# Antibody Fv mutants against a DUF1858 domain-containing protein

Target, a DUF1858 domain-containing protein from Aerococcaceae (residues unprefixed): MNNIIDLDQTVKDICTTYPEVKDILIELGFKPLANPLMFNALAGKTTLRNGARIARIPLQLIIQTLQWNGYEIKGADKND

Starting Fv (heavy and light chain residues prefixed H: and L:, numbered sequentially along each chain): VH: QITLKESGPTLVKPTQTLTLTCTFSGFSLSTVTIEVSWIRQPPGKALEWLASIYWNDIKFYNPSLKSRLTVTKDTSKNQVVLTMTNMDPVDTATYYCARIDNMIFDYWGQGTLVTVSS VL: DIQMTQSPSSLSTSVGDRVTITCRASQDIDDLLAWYQQKPGKAPKLLIYDATSLQSGVASRFSGSGSGTDFTFTISSLQPEDVATYFCQQSDHYPRTFGQGTKLEIK

A model of the two together, with the target as the first chain:
Amino acid sequence: MNNIIDLDQTVKDICTTYPEVKDILIELGFKPLANPLMFNALAGKTTLRNGARIARIPLQLIIQTLQWNGYEIKGADKND
Amino acid sequence: QITLKESGPTLVKPTQTLTLTCTFSGFSLSTVTIEVSWIRQPPGKALEWLASIYWNDIKFYNPSLKSRLTVTKDTSKNQVVLTMTNMDPVDTATYYCARIDNMIFDYWGQGTLVTVSS
Amino acid sequence: DIQMTQSPSSLSTSVGDRVTITCRASQDIDDLLAWYQQKPGKAPKLLIYDATSLQSGVASRFSGSGSGTDFTFTISSLQPEDVATYFCQQSDHYPRTFGQGTKLEIK
């Protein structure tokens, strides 16, 4: 099974499929994900791409960090 | 008070390797939103971004110069170091280090002019 | 790479005049655009971030507008201390890229 993350999936779907990614995103600055109420309320409403924009975290920093942790990233070369 | 200061040689001969140190205070590179960057400006010309480094040691390089650039950090010393190999007279520029917080270049060093000449 | 095209390259106008400088990105950068002022021999000074937000301590005569690919920087009433070169810069993508600058002078 490939460890693929699509940037246009919701944060909740990504973190449900790959539980360690939640901690990685928190360390990168997605601090509301550390609160279970905020996670359940917000993570299903936004994609990782949009979440990065809202949080003012560079998308390329997220991509490289996830790749460094063994994930293949889908959607990174679109519109770029 | 947040400050950054560039130090290193001001005169370098062609083919030599340039090493510049950015020493900063008032913040730590252990903060997740902080990126430290090197930018240069040839006399009378546009600014050119060279490299960036984050707390988790993720690095970005200007692709046109990537083979010549290395950026490293020493968090305990509040230092970021740029190494640029095979210097040429066209690399004569003022070199700045700058802090980026949430993708904004909010503090810059005063800059150091590096002249490459035989 | 995202190219930032700035216009005009130089501008000479009078104290009290409205100054407009434009910056165009080669692709959509949302609002991830900053404007800097640079005086001779000095590091750039941040004026506007996120296309429209005024940096703390910056005079209110400076403003920015736009999103996507077309951005505008305005000085509502030019003052003598505003003689400088002005740059735009995008933060959407690496490499970070700058406009070539607009040199502003007073007649």

All structures and effects on binding reported here were computed predictions, not measurements.

1. H:N56W and H:I58Q were made together in CDR-H2 of the starting design. H:Asn56 had grazed Leu28, Thr65 and Trp68, while H:Ile58 had rested against Leu61, Gln64 and Trp68 on a target helix. Predicted binding verdict for the pair: greatly worsened. The starting design remained the running best. The mutant could not be placed on the target with confidence, so its contacts were unknown. Crowding by tryptophan or the loss of isoleucine's nonpolar surface could have been responsible.

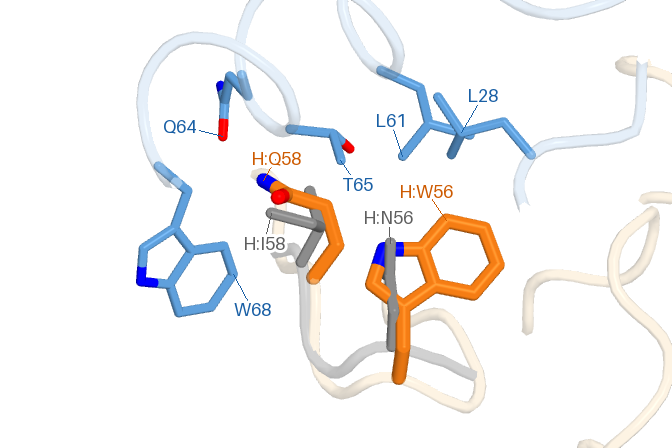
H:I58Q and H:N56W laid onto the earlier design's pose, with old side chains gray, new ones orange, and target Leu28, Leu61, Gln64, Thr65 and Trp68 blue. Throughout, dashed lines are the polar contacts of just the one model drawn; the text counts only contacts that most of the models share.

2. H:N102R in CDR-H3 was paired with L:Y94F in CDR-L3. H:Asn102 had lightly touched Ala55 and Arg56, and L:Tyr94 had lain against Gln60, hydrogen bonding to it through the backbone. The pair appeared beneficial to predicted binding, and both edits were carried forward. The new residues made the same contacts as the old, which left the gain unexplained and not attributable to either edit alone.

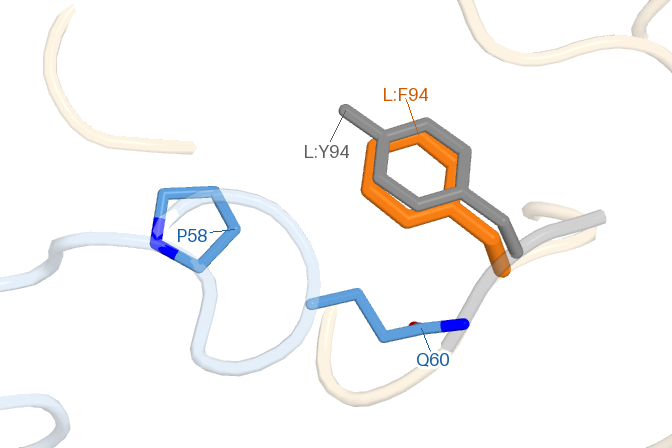
L:Y94F with target Pro58 and Gln60.

3. H:R102F and L:L32V replaced an arginine that had brushed Ala55 and Arg56 and a CDR-L1 leucine that had packed against Arg56. Computed for the pair: weaker binding to the target. Neither was kept. H:Phe102 settled against Arg56, but the shorter L:Val32 hardly reached it. H:Met103 lost Ile57, although H:Val32 gained Leu28 and H:Asn56 hydrogen bonded to Thr65. The packing lost around Arg56 and Ile57 may have outweighed the additions.

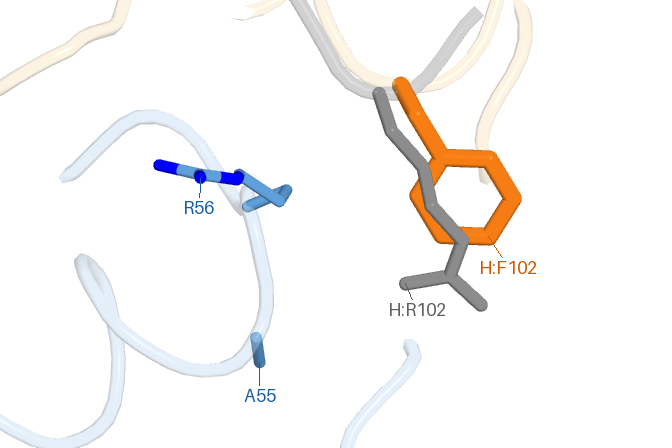
H:R102F with target Ala55 and Arg56.

4. L:T52D changed a CDR-L2 threonine that had made no lasting contact with the target. If tested, this mutant was expected to come out about level with the running best, and it was not adopted. The aspartate found no steady partner either, so its charge probably sat too far from the target to matter.

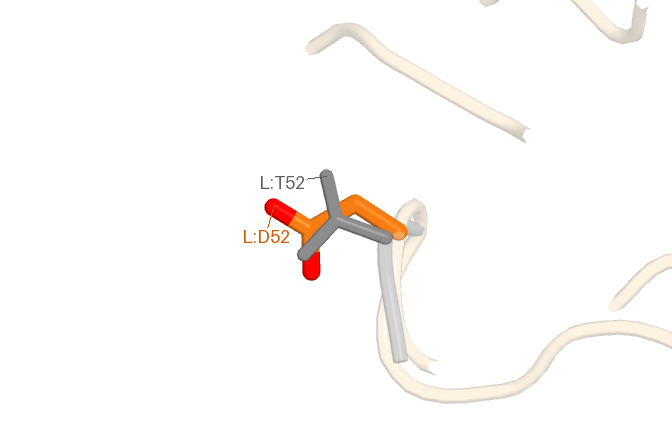
L:T52D, with no target residue near enough to be drawn.

5. H:R102K and H:M103Y altered neighbors in CDR-H3. H:Arg102 had skimmed Ala55 and Arg56, and H:Met103 had lain across Arg56, Ile57 and Pro58 in a target loop. Predicted binding verdict: essentially steady, so the running best stood. H:Lys102 packed against Arg56 and hydrogen bonded to the Ala55 backbone, while H:Tyr103 kept methionine's partners and bonded to the Ile57 backbone. L:Asp92 gained a salt bridge to Arg53, and H:Ile58 lost Thr65. The new bonds may only have repaid the cost of stripping water from polar groups.

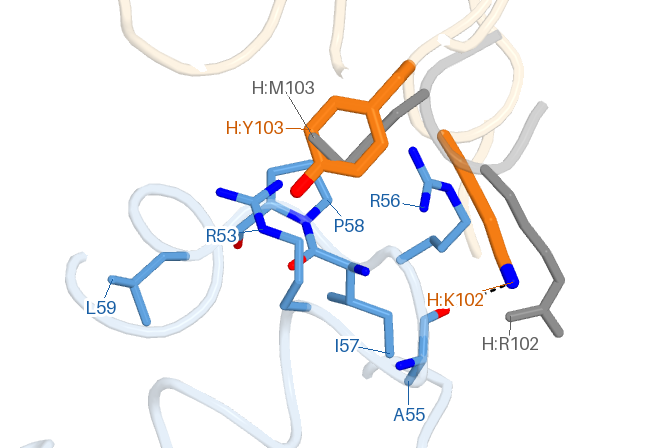
H:M103Y and H:R102K with target Arg53 and Ala55 through Leu59.

6. H:Y54M and H:N56Y were combined in CDR-H2. H:Tyr54 had leaned on Leu61, and H:Asn56 had made glancing contact with Leu28, Leu61, Thr65 and Trp68. The pair appeared highly detrimental to modelled binding and was dropped. No reliable binding arrangement emerged. As in mutant 1, a large aromatic residue had replaced H:Asn56, suggesting limited room there, though neither mutant isolated that edit.

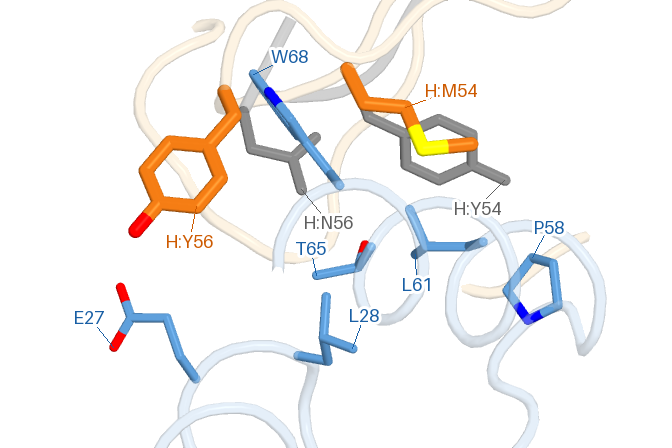
H:N56Y and H:Y54M with target Glu27, Leu28, Pro58, Leu61, Thr65 and Trp68.

7. H:M103A came with L:Q55E. The methionine had covered Arg56, Ile57 and Pro58, whereas L:Gln55 in CDR-L2 had no consistent target partner. Computed for these edits: weaker binding, and both were discarded. Neither new residue held a target contact. The likelier cause was that alanine's single methyl group could not reach the loop.

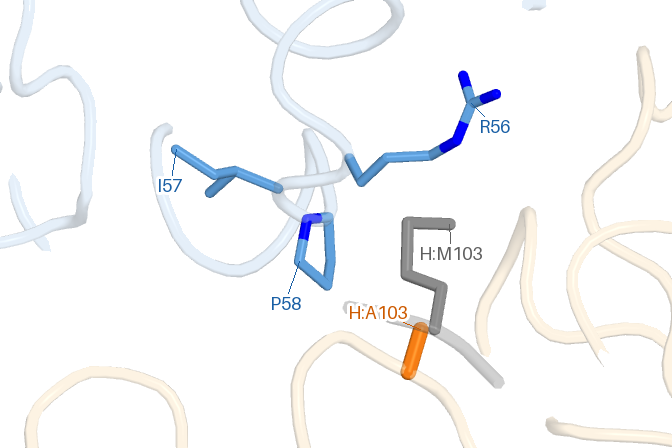
H:M103A with target Arg56, Ile57 and Pro58.

8. H:F60S replaced a CDR-H2 ring that had sat against Gln60 and Leu61. If tested, the mutant was predicted to fall behind the running best, so it was set aside. Serine only grazed Gln60 and Gln64, and L:Phe94 lost its backbone hydrogen bond to Gln60. New contacts elsewhere (H:Tyr54 with Pro58, the H:Lys59 backbone with Gln64, L:Leu32 with Arg53) apparently could not replace the ring's broad contact with the helix.

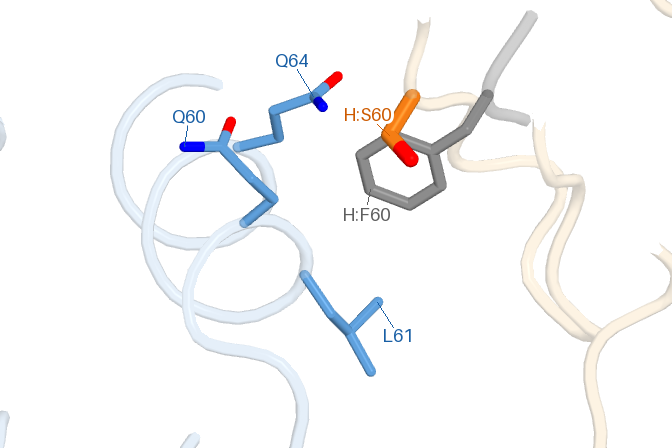
H:F60S with target Gln60, Leu61 and Gln64.

9. L:D30G removed a CDR-L1 side chain that had packed against Arg53 and formed a salt bridge with it. Predicted binding verdict: improved, and the edit joined the running best. Glycine scarcely touched Arg53, but L:Asp28 now held that arginine through both a salt bridge and a backbone hydrogen bond, and H:Val32 gained Leu28. Glycine's flexibility may have let the loop present a better-placed aspartate.

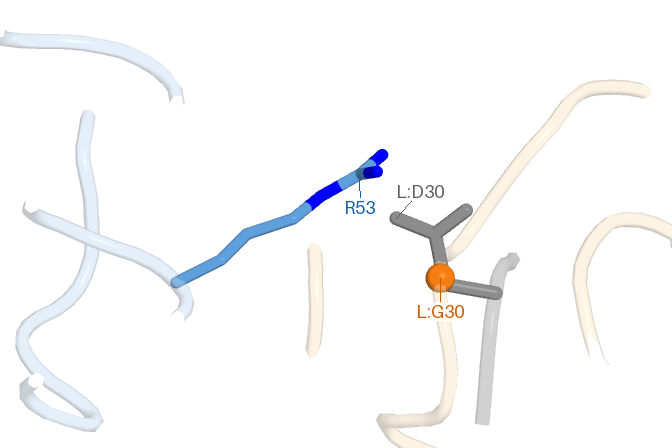
L:D30G with target Arg53.

10. H:M103W exchanged the methionine lying over Arg56, Ile57 and Pro58 for tryptophan. The edit appeared strongly detrimental to predicted binding and was not kept. Tryptophan retained all three partners and added Ala55, while H:Val32 lost Leu28. These contacts did not explain so large a drop, but the rigid double ring may have fitted the loop less comfortably than methionine or tyrosine.

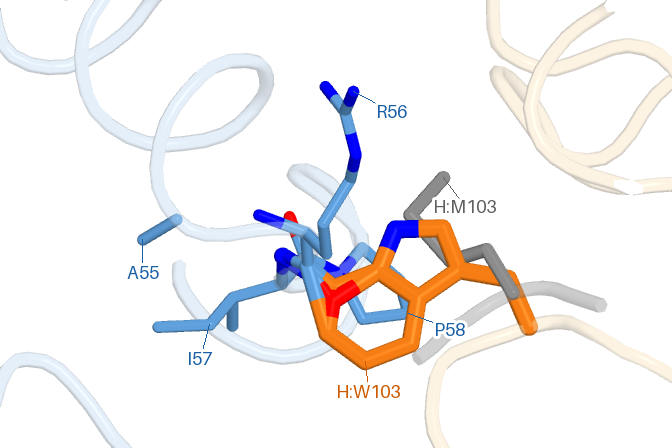
H:M103W with target Ala55, Arg56, Ile57 and Pro58.

11. L:F94W enlarged a residue that had rested on Pro58 and Gln60, with its backbone hydrogen bonded to Gln60. Computed for L:F94W: much weaker binding, so phenylalanine stayed. Tryptophan still met both residues, but the hydrogen bond disappeared, as did the salt bridge from L:Asp28 to Arg53. The extra bulk plausibly pushed the light chain out of alignment with its polar partners.

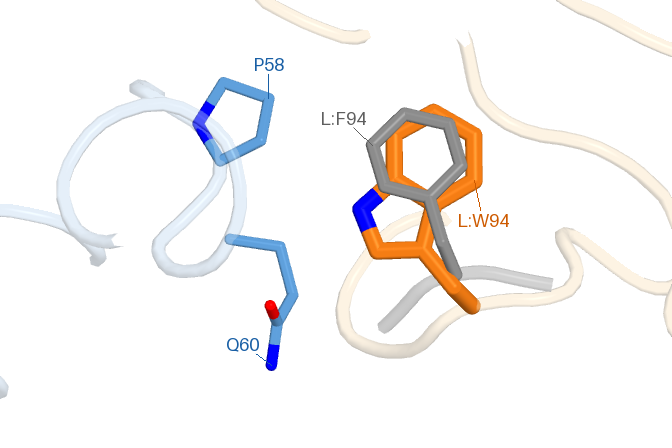
L:F94W with target Pro58 and Gln60.

12. L:D50Y in CDR-L2 and L:D92T in CDR-L3 replaced aspartates that had formed salt bridges with Arg56 and Arg53, respectively. In a test, this mutant was expected to trail the running best, which stayed unchanged. L:Tyr50 packed against Arg56, and L:Thr92 merely brushed Asp80. L:Asp28 lost its backbone bond to Arg53, H:Arg102 its packing on Arg56, and H:Val32 its packing on Leu28. Neutral side chains were probably poor substitutes for the two charge pairs.

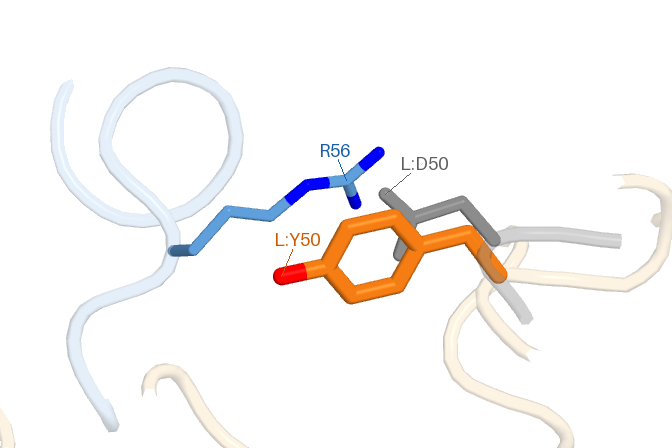
L:D50Y with target Arg56.

13. L:Q27H was combined with L:F94S. L:Gln27 in CDR-L1 had just reached Asn79, while L:Phe94 had contacted Pro58 and Gln60, with a backbone hydrogen bond to the latter. Predicted binding verdict: worsened, and neither edit was retained. Histidine made no stable contact. Serine hydrogen bonded to Gln60 but gave up the ring's packing, which seemed the more probable cause.

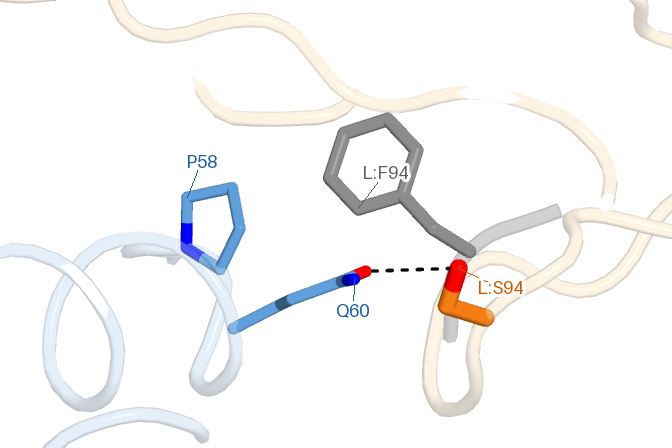
L:F94S with target Pro58 and Gln60.

14. H:Y54S put serine in place of the tyrosine leaning on Leu61. It appeared detrimental to computed binding and was left out. Serine made only marginal contact with Leu61, H:Val32 lost Leu28, and L:Phe94 lost its backbone bond to Gln60. A small polar residue presumably left the hydrophobic leucine poorly covered.

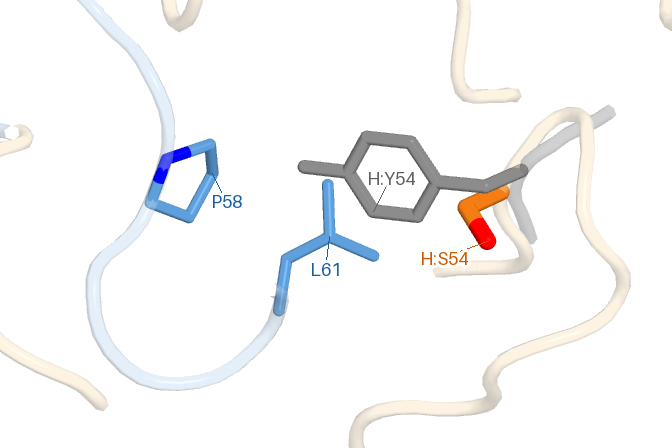
H:Y54S with target Pro58 and Leu61.

15. L:D92K reversed the charge of an aspartate that had paired with Arg53. Computed for L:D92K: weaker binding, so the aspartate was retained. Lysine lay against Asp80 instead, and L:Asp28 lost both its salt bridge and its backbone bond to Arg53. A positive charge here probably disrupted the acidic cluster holding that arginine.

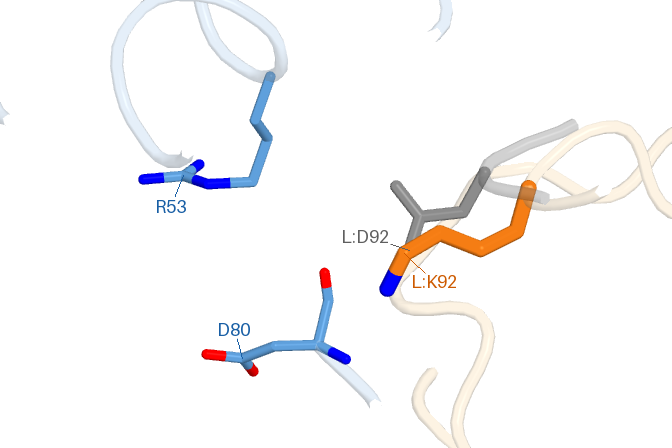
L:D92K with target Arg53 and Asp80.

16. H:Y54F removed the hydroxyl from the tyrosine that had contacted Leu61. If tested, this mutant was predicted to come out ahead, and it became the running best. Phenylalanine packed against both Pro58 and Leu61, and H:Arg102 gained a hydrogen bond to the Gly29 backbone, though H:Val32 lost Leu28. A wholly nonpolar ring likely suited the proline and leucine surface better than either tyrosine or serine.

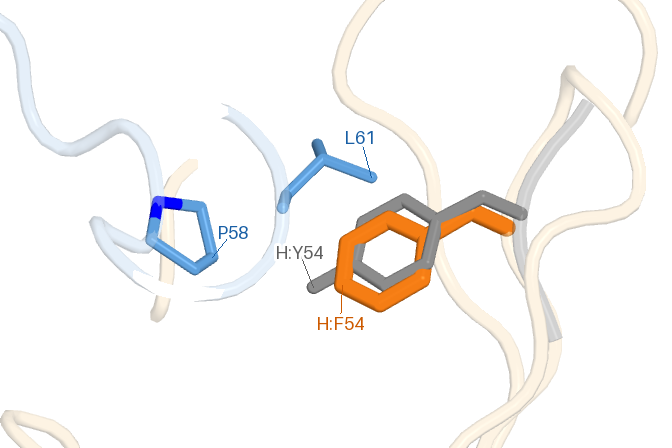
H:Y54F with target Pro58 and Leu61.

17. H:I58F substituted a ring for the isoleucine resting on Leu61 and Trp68. The edit appeared largely inconsequential for predicted binding and was not carried forward. Phenylalanine kept both partners and extended to Gln64 and Thr65. Covering those polar residues perhaps added little once the hydrophobic pair was already engaged.

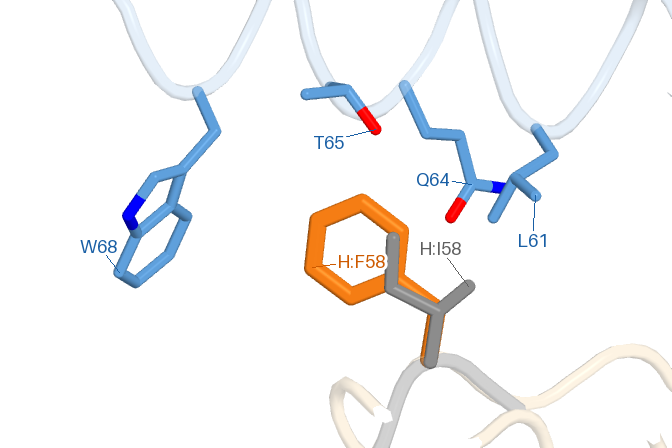
H:I58F with target Leu61, Gln64, Thr65 and Trp68.

18. L:D31E and L:D92Q changed aspartates that had formed salt bridges with Arg56 and Arg53, respectively. Computed for the pair: far weaker binding, and both were rejected. L:Glu31 kept the charge but held no steady contact, and L:Gln92 only skimmed Arg53 and Asp80. The hydrogen bonds from H:Arg102 to Gly29 and from L:Asp28 to Arg53 also vanished, along with L:Leu32's packing on Arg56. Side-chain length may have mattered as well as charge, although the two edits' effects could not be separated.

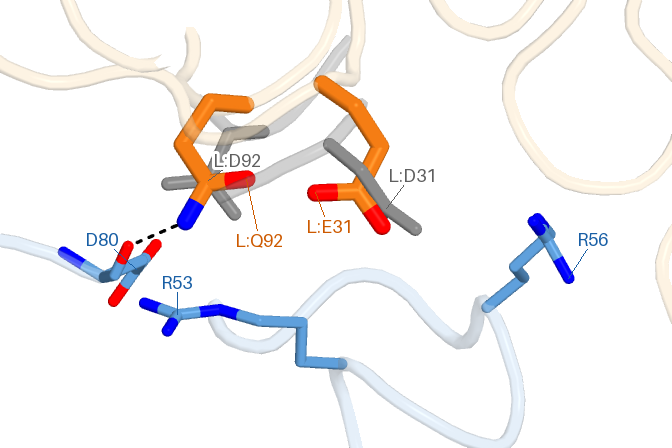
L:D92Q and L:D31E with target Arg53, Arg56 and Asp80.

The best design overall was mutant 16, carrying H:Y54F, H:N102R, L:D30G and L:Y94F. It was predicted to bind far better than the start, and its interface was modelled with moderate confidence.

Final sequence: VH: QITLKESGPTLVKPTQTLTLTCTFSGFSLSTVTIEVSWIRQPPGKALEWLASIFWNDIKFYNPSLKSRLTVTKDTSKNQVVLTMTNMDPVDTATYYCARIDRMIFDYWGQGTLVTVSS VL: DIQMTQSPSSLSTSVGDRVTITCRASQDIGDLLAWYQQKPGKAPKLLIYDATSLQSGVASRFSGSGSGTDFTFTISSLQPEDVATYFCQQSDHFPRTFGQGTKLEIK

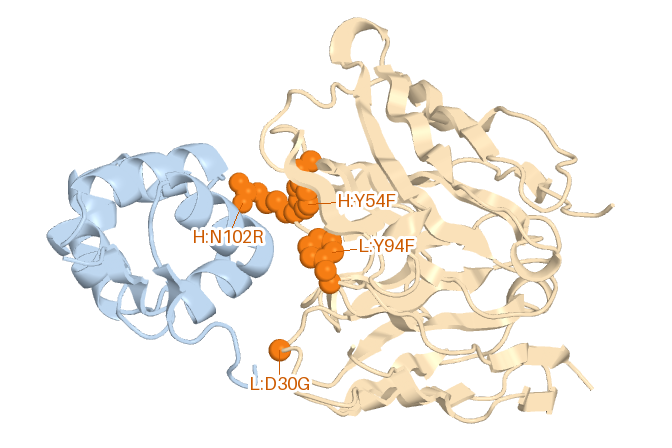
The whole final complex, with the target pale blue, the binder pale orange, and side chains that differ from the start as orange spheres.

Against this target, the predictions favored acidic side chains around two arginines. L:Asp28 and L:Asp92 held Arg53, with glycine preferred over another aspartate at L:30. L:Asp31 and L:Asp50 paired with Arg56, and L:Leu32 packed alongside. Every mutant that replaced L:Asp31, L:Asp50 or L:Asp92 had weaker predicted binding, though only the charge reversal at L:92 was tried alone.

They also favored nonpolar side chains of the right size along the Arg56 to Pro58 loop and the helix from Gln60 to Trp68. Phenylalanine suited H:54, H:60 and L:94, around Pro58, Gln60 and Leu61. H:Trp55, which was never varied, covered Leu28 and Leu61, and either isoleucine or phenylalanine served at H:58. On the loop, H:Met103 supplied packing while the long, basic H:Arg102 reached the target backbone, and tyrosine and lysine together did about as well in their places.

The predictions argued against small residues at H:54 and H:60, and probably at H:103 and L:94. They argued strongly against tryptophan at those last two positions and, less certainly, against large aromatics at H:56. Extra contacts alone did not improve predicted binding, and the favored side chains were those that covered the nonpolar surface while leaving both arginines paired.